Substitutions in a minibinder against a Myxococcia arsenate reductase

The target is arsenate reductase (glutaredoxin) from Myxococcia, or possibly one domain of it: MALPTSKDDLLLLHNPKCSKSRATRDLLEERGVDFRIRLYLEDPLDRGELAELAARLGKPAIGFTRTGQAEFAEAGLDPSSPDDAVLAAMAGAPILMERPILVRGDRAAIGRPPENVLQLLDPPLGE

The starting binder is: MAGLSPEEKKKRRKRLRRRFRRRRRRKIRRAARYFSRYLALKAKSKKGPLSATEKYNFPFYFDRYVKILQQLLEDAAEERRLLQ

Structure prediction before any mutation:
């Protein structure tokens, strides 16, 4: 599944077991936002999708990696690791990706706090 | 609504009806999109297995559709109360 490119096709990269991910989902629903959900732990992003996600976040790969997870050290990574190595590790161990992430067009935002994703709702979705 | 002239009461009712009409239209569009996605997954499930994401979304889309229908009923009741 490729990342959406239309500004009307919102995608939430979601972990239902994560409270901030659930809160972000609920916030979007409360705002009447039409969106789709991808369970990125079950349907992982490949390296190409993760590189695109980094671009849309405006962050290096390390900037949306959970460096405190055991899988980070197990992959031989540290905070100075090259971007490509971090992306490859994240593709192989999706638990390493920060969550939740809302994707809209050429932008994305991490829902920590959940309200941070609301910046993507300007401009409003189509009527 | 004490103190409002007949003309002011008429304008207020017109504004309320427009507001609820817009709310209703937005909710109907959302409900239609969720139900359309639900139907697409239902059709896909007849042709083969659904992915984990699709299995999660299948009941989620239906649940959202039902919740929006419930909200439409609540909006209609609120509109009636405010237009009395």
């Amino acid at each position: 599944m490729a990342l959406p490119t239309s500004k009307d096709d919102l995608l939430l990269l979601h972990n239902p077991k994560c409270s901030k991910s659930r809160a972000t989902r609920d916030l979007l629903e409360e705002r009447g936002v039409d969106f789709r959900i991808r369970l990125y732990l079950e349907d992982p992003l490949d390296r190409g999708e993760l590189a695109e996600l980094a671009a849309r976040l405006g962050k290096p790969a390390i900037g949306f990696t959970r460096t405190g997870q055991a899988e980070f050290a197990e992959a031989g990574l540290d905070p100075s690791s090259p971007d490509d190595a971090v992306l490859a590790a994240m593709a192989g161990a999706p638990i390493l990706m920060e969550r939740p992430i809302l994707v809209r067009g050429d932008r994305a935002a991490i829902g920590r706090p959940p309200e941070n994703v609301l910046q993507l709702l300007d401009p409003p979705l189509g009527e | 609504m004490a103190g409002l002239s007949p003309e002011e009461k008429k304008k207020r009712r017109k504004r309320l009806r427009r507001r609820f009409r817009r709310r209703r239209r937005r909710k109907i569009r959302r409900a239609a999109r969720y139900f359309s996605r639900y139907l697409a997954l239902k059709a896909k499930s007849k042709k083969g297995p659904l992915s984990a994401t699709e299995k999660y979304n299948f009941p989620f889309y239906f649940d959202r559709y039902v919740k929006i229908l419930q909200q439409l009923l609540e909006d209609a009741a609120e509109e009636r109360r405010l237009l009395q």

All structures and outcomes here are computed, so each verdict reflects a predicted interface rather than an assay.

The first trial makes F60→Y in the binder's second helix, and my read is a probable gain in predicted affinity. F60 lies against the target's E29, F35 and I37. Tyrosine keeps the ring against E29 and I37, trades the F35 contact for one with R25, and hydrogen bonds to E29. The site is partly greasy and partly charged, which plausibly suits a ring with a polar tip. Y60 goes into the baseline, the best design so far, on which each new trial is built.

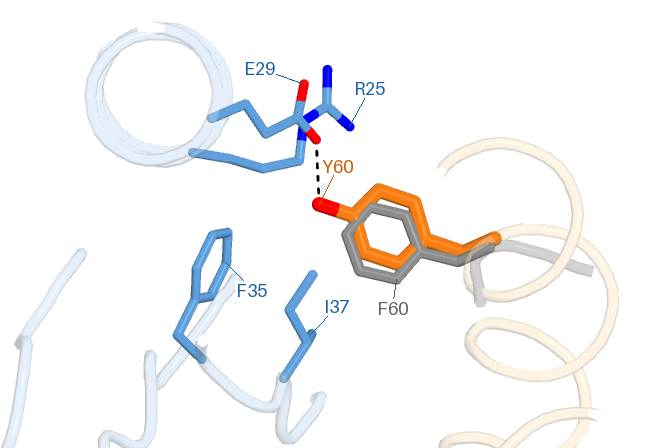
F60→Y beside the target's R25, E29, F35 and I37, with the old side chain in gray, the new one in orange and target residues in blue. Dashes in these pictures mark polar contacts in a single prediction; the description keeps to bonds found in a majority of the models.

Trial 2 makes R37→W in the first helix, which seems to favor the modelled complex relative to the baseline. R37 forms a salt bridge with the target's D34, hydrogen bonds to the backbone of F35 and touches R36. Tryptophan gives up the polar bonds and rests against F35 and R36. Meanwhile the binder's R30 meets the target's D34, and the binder's R33 picks up the backbone of D8 and a salt bridge with D9. I suspect the broad ring is a better neighbor for the target's R36 than another positive charge, and the new contacts nearby may help too. W37 is carried forward.

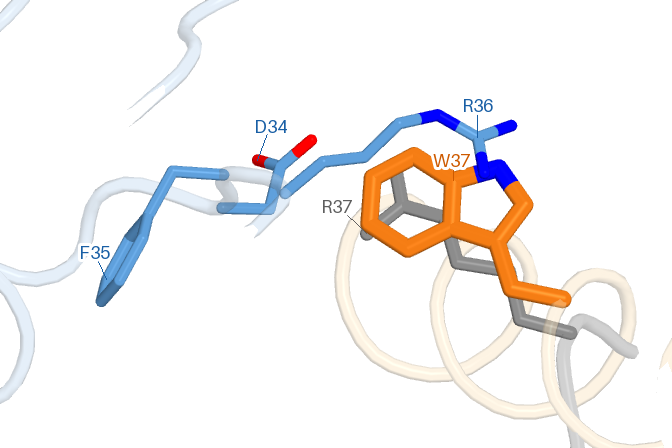
R37→W with the target's D34, F35 and R36.

The R33→N variant of trial 3 is one to drop, as it is predicted to bind worse. From the first helix, R33 bridges to the target's D9 and D34 and hydrogen bonds to the backbone of D8. Asparagine manages only a hydrogen bond to D34. Being short and neutral, it seems poorly equipped to link these acidic loops.

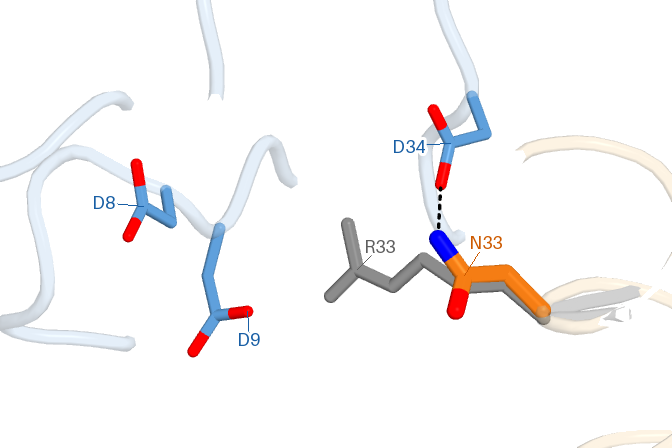
R33→N with the target's D8, D9 and D34.

Trial 4 makes Y60→F, and I read it as a large loss in predicted affinity. Phenylalanine sits against the target's F35 and I37, but the contacts with R25 and E29 go, including the hydrogen bond. New contacts from the binder's R30 to D34 and from its Y61 to R36 do not compensate. This reverses the first trial with W37 now present, and again points to the hydroxyl as valuable. Y60 stays.

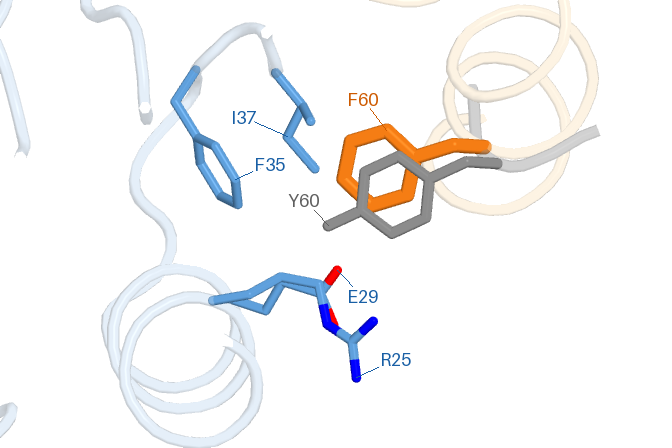
Y60→F with the target's R25, E29, F35 and I37.

In trial 5, R30→L appears to leave predicted complex formation about where it is in the baseline. R30, in the first helix, hydrogen bonds to the backbone of the target's G32 and touches G32 and D34. Leucine loses that bond but lies along G32, V33 and D34. Elsewhere, the binder's T53 gains a hydrogen bond to the target's D43, while R33 loses its bond to D8. The exchanges may simply cancel, and position 30 apparently does not need a charge. With no gain, R30 remains.

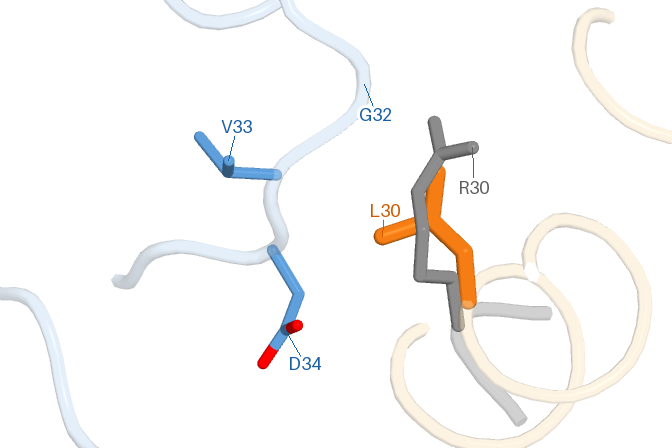
R30→L with the target's G32, V33 and D34.

The R33→K variant of trial 6 is predicted to bind less well and is set aside. Lysine retains the salt bridge with the target's D34 but loses D8 and D9. The prediction falls even though the binder's R26, R30 and T53 gain polar contacts with G32, D34 and D43, respectively. Positive charge alone therefore looks insufficient. Arginine's longer reach and forked tip probably let it serve both loops at once.

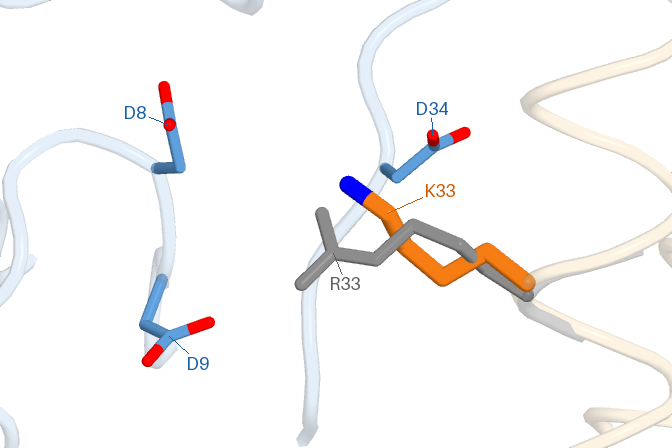
R33→K with the target's D8, D9 and D34.

Trial 7 combines K11→A and W37→R, and the result is probably a large drop in computed affinity. Position 11 in the first helix has no lasting contact with the target as either residue. R37 regains its bonds to the target's D34 and F35 backbone, but puts a positive charge close to R36. The contacts that arrived with tryptophan, from the binder's R30 to D34 and from R33 to D8 and D9, disappear. Trial 2 makes position 37 the likelier cause, though an effect of K11→A cannot be excluded. Neither substitution is kept.

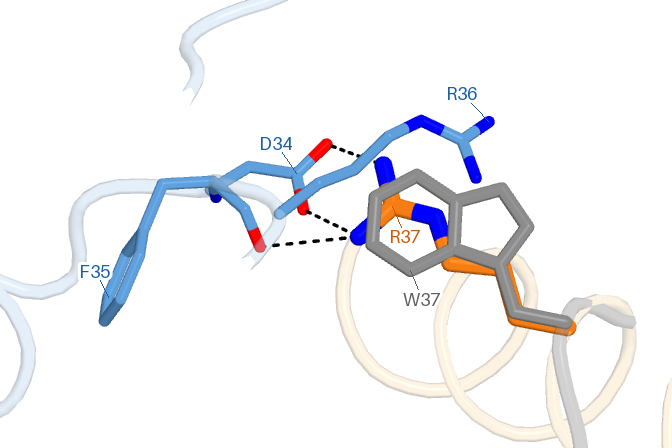
W37→R with the target's D34, F35 and R36.

Trial 8 pairs W37→F with N57→A, which together seem to disfavor the modelled complex strongly. The variant has no reliable placement on the target, so there are no new contacts to read. In the baseline, W37 covers the target's F35 and R36, and N57, in the second helix, hydrogen bonds to the backbone of I37. Phenylalanine offers a smaller ring and alanine cannot make that side-chain bond. Either could matter, and both are discarded.

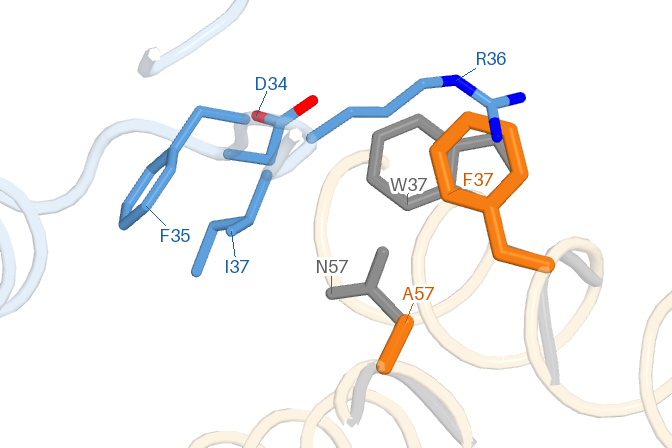
W37→F and N57→A, overlaid on the baseline pose, with the target's D34, F35, R36 and I37.

The A52→L variant of trial 9 is also dropped, with weaker predicted binding. A52, in the second helix, touches the target's E42. Leucine does the same, and the binder's T53 now leans against D43. A larger greasy group may be unwelcome beside an acidic loop, but the contacts do not really explain the loss.

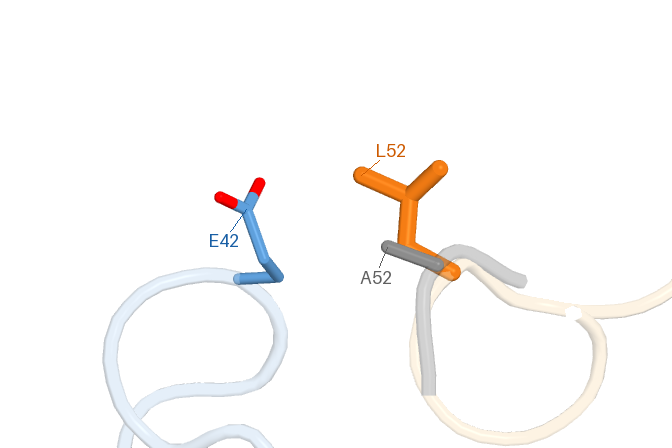
A52→L with the target's E42.

Trial 10 makes R30→L and Y56→R, and I take the pair to be a large loss in predicted affinity. No dependable pose emerges. Since R30→L alone is roughly neutral on this same baseline, suspicion falls on Y56→R. Y56 in the second helix nestles among the target's H14, P16, I37 and L39 and hydrogen bonds to H14 and R25. Arginine would remove the ring from that largely nonpolar site and could bring a like charge toward R25. The baseline is unchanged.

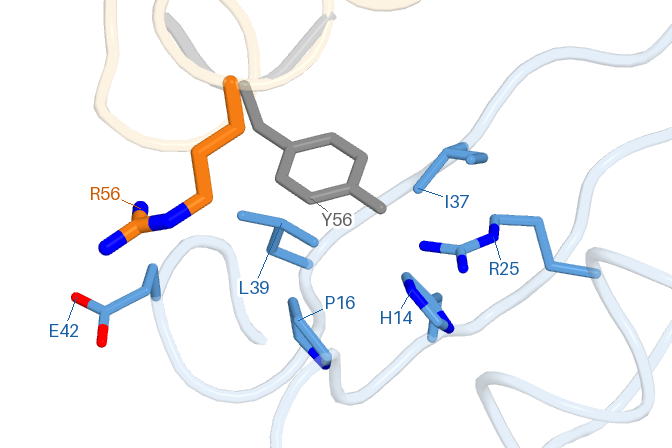
Y56→R, overlaid on the baseline pose, with the target's H14, P16, R25, I37, L39 and E42.

In trial 11, R30→N with Y61→F seems to favor predicted complex formation over the baseline. Asparagine preserves the hydrogen bond to the backbone of the target's G32 and the contact with D34, using a much shorter side chain. In the second helix, Y61 only grazes the target's F35, R36 and I37, whereas F61 settles against R36. The binder's N57 also gains contact with I37, and its Y60 with F35. The whole face may be seating more closely, but neither substitution is tested alone, so the credit belongs to the pair. Both are carried forward.

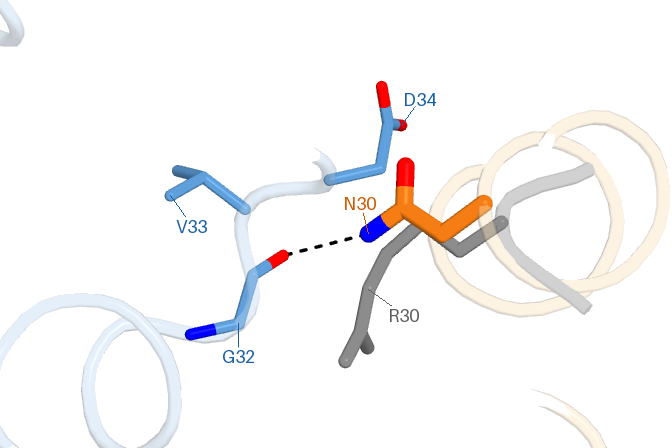
R30→N with the target's G32, V33 and D34.

The N57→M variant of trial 12 is predicted to bind far worse and is not retained. The binder can no longer be placed with any certainty. N57 now both touches the target's I37 and hydrogen bonds to its backbone. An amide is a natural partner for exposed backbone on a strand, and methionine is longer and has no equivalent polar group. I infer that this bond helps locate the second helix, which also fits the alanine result in trial 8.

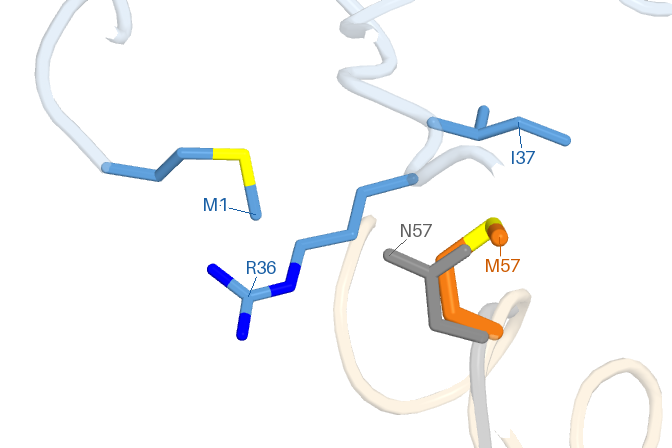
N57→M, overlaid on the baseline pose, with the target's M1, R36 and I37.

Trial 13 makes N30→Y and N57→F, and my read is a steep fall in predicted affinity. Again the model finds no convincing arrangement. Both asparagines hydrogen bond to target backbone, N30 at G32 and N57 at I37, and both give way to bulky rings. Losing N57 could be enough, judging from trial 12, so this says little about tyrosine at position 30. Both asparagines stay.

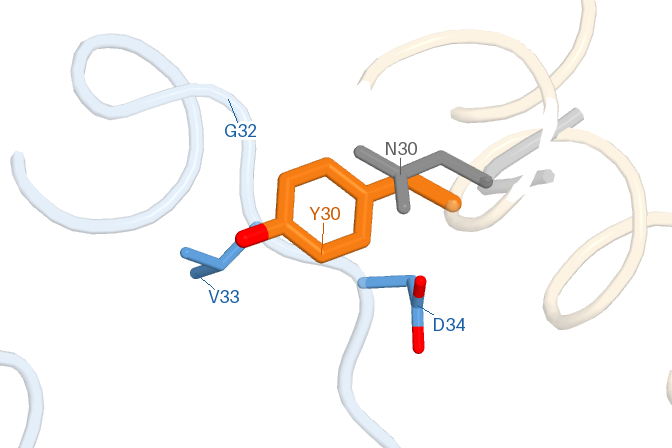
N30→Y, overlaid on the baseline pose, with the target's G32, V33 and D34.

Trial 14 combines Y34→H and Y56→L, which appear to disfavor the computed complex heavily. In the baseline, the first helix's Y34 lies against the target's D34 and hydrogen bonds to the backbone of F35, while Y56 occupies the site around H14. The variant adopts a different pose, with H34 touching and hydrogen bonding to the target's T67 and L56 against the target's P60. Removing both tyrosines seems to cost the original site its hold, though their shares cannot be separated. Neither change is kept.

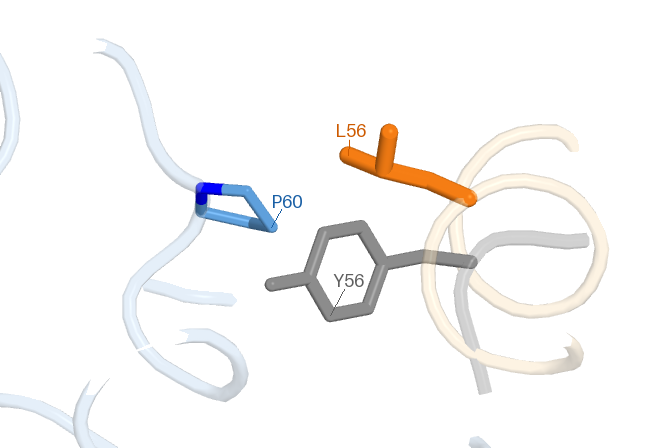
Y56→L, with the old binder overlaid on the new pose and the target's P60 drawn.

The T53→V variant of trial 15 is another to drop, with much weaker predicted binding and no trustworthy pose. T53, in the second helix, hydrogen bonds to the backbone of the target's L39. Valine has almost the same shape, with a methyl in place of the hydroxyl. That makes this a fairly clean argument that the hydrogen bond matters.

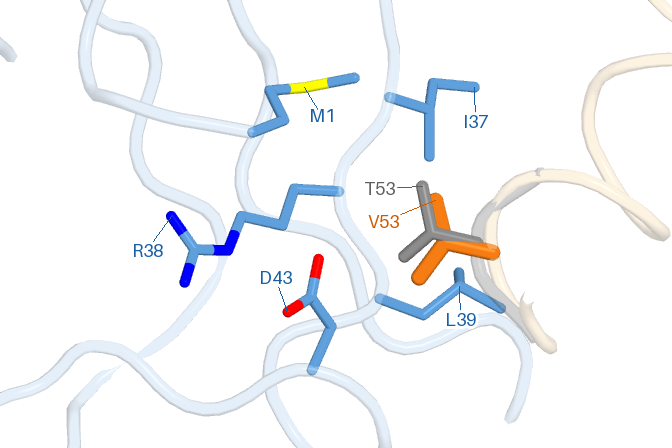
T53→V, overlaid on the baseline pose, with the target's M1, I37, R38, L39 and D43.

Trial 16 makes R64→H, which I read as a large loss in modelled affinity. The prediction does not settle on a credible complex. R64, farther along the second helix, lies against the target's E29 and forms a salt bridge with it. Histidine is shorter and mostly neutral, so it probably cannot maintain that pairing. R64 stays.

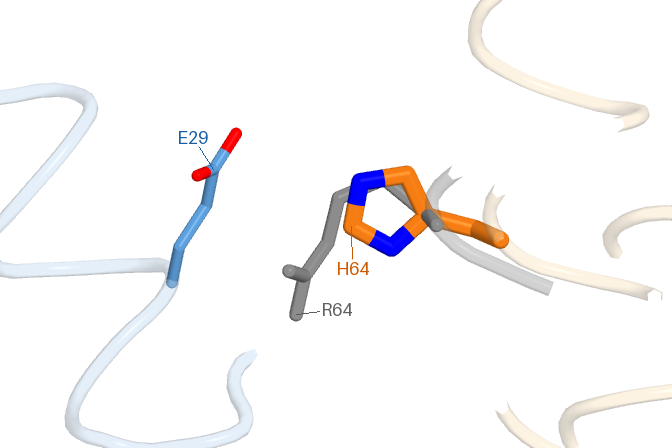
R64→H with the target's E29.

In trial 17, R33→L seems to weigh strongly against predicted complex formation, and the pose becomes uncertain. Leucine can reproduce none of arginine's polar bonds to the target's D8, D9 and D34. Asparagine and lysine, tried on the previous baseline, each keep a polar link to D34 and lose less. That pattern suggests these acidic loops need a polar partner and do best with one that spans them. R33 remains.

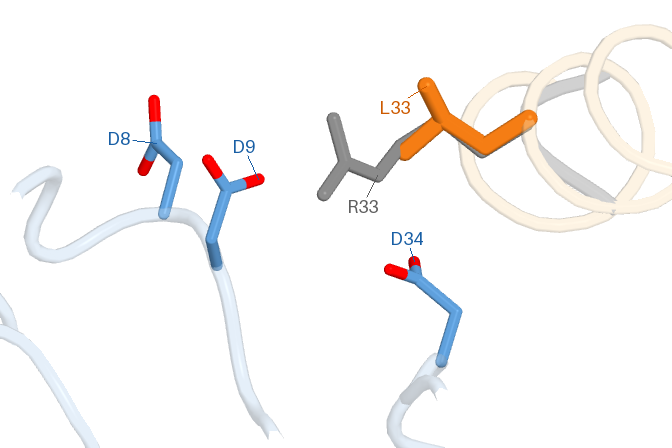
R33→L, overlaid on the baseline pose, with the target's D8, D9 and D34.

The Y60→D variant of trial 18 is predicted to bind far worse and is dropped. Y60 contacts the target's R25, E29, F35 and I37 and hydrogen bonds to E29. Aspartate loses all of this and places a negative charge near E29. The binder's R64 gains contact with F35 but no longer lies snugly against E29, while W37 loses its contact with the target's D34 and N57 its close fit against I37. Taken with phenylalanine, this suggests the position needs both the ring and a hydrogen bond donor.

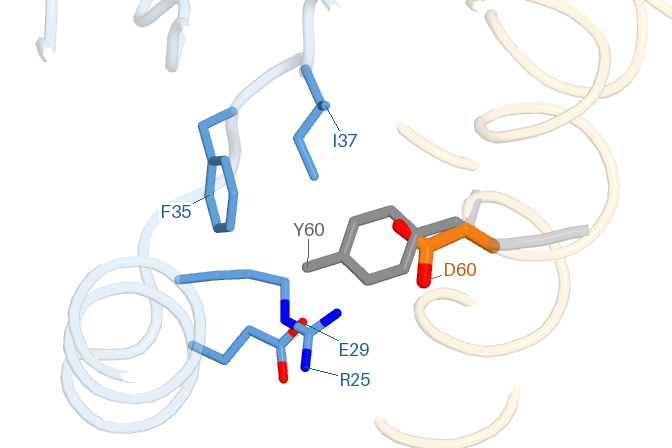
Y60→D with the target's R25, E29, F35 and I37.

The best design overall is the one from trial 11, carrying R30→N, R37→W, F60→Y and Y61→F. It is predicted to bind far better than the start, with a confidently modelled interface.

Its sequence is: MAGLSPEEKKKRRKRLRRRFRRRRRRKIRNAARYFSWYLALKAKSKKGPLSATEKYNFPYFFDRYVKILQQLLEDAAEERRLLQ

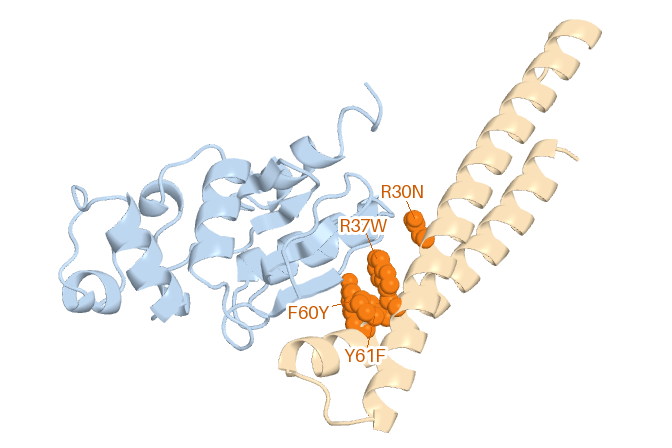
The whole final complex, with the target in pale blue, the binder in pale orange and the side chains that differ from the start as orange spheres.

For this target, the predictions favor a second helix that combines aromatic packing with well-placed polar groups. Y56 fills the site around the target's H14, P16, I37 and L39, while the compact T53 and N57 hydrogen bond to the backbone of L39 and I37. The target's E29 is best met by tyrosine at binder position 60 and arginine at 64.

On the first helix, they favor arginine at 33 for the target's D9 and D34, and tryptophan at 37 over F35 and R36. The binder's R29 and Y34 also engage the target's D34, though neither is tested alone. Position 30 is more forgiving, with N30 favored in combination with F61.

The predictions argue against making positions 33, 53 or 57 nonpolar, giving up the tyrosine at 56 or 60, swapping R64 for histidine, or enlarging A52 to leucine. They also discourage like charges, whether an acid beside the target's E29 or an arginine beside its R36, even when that arginine makes a salt bridge of its own.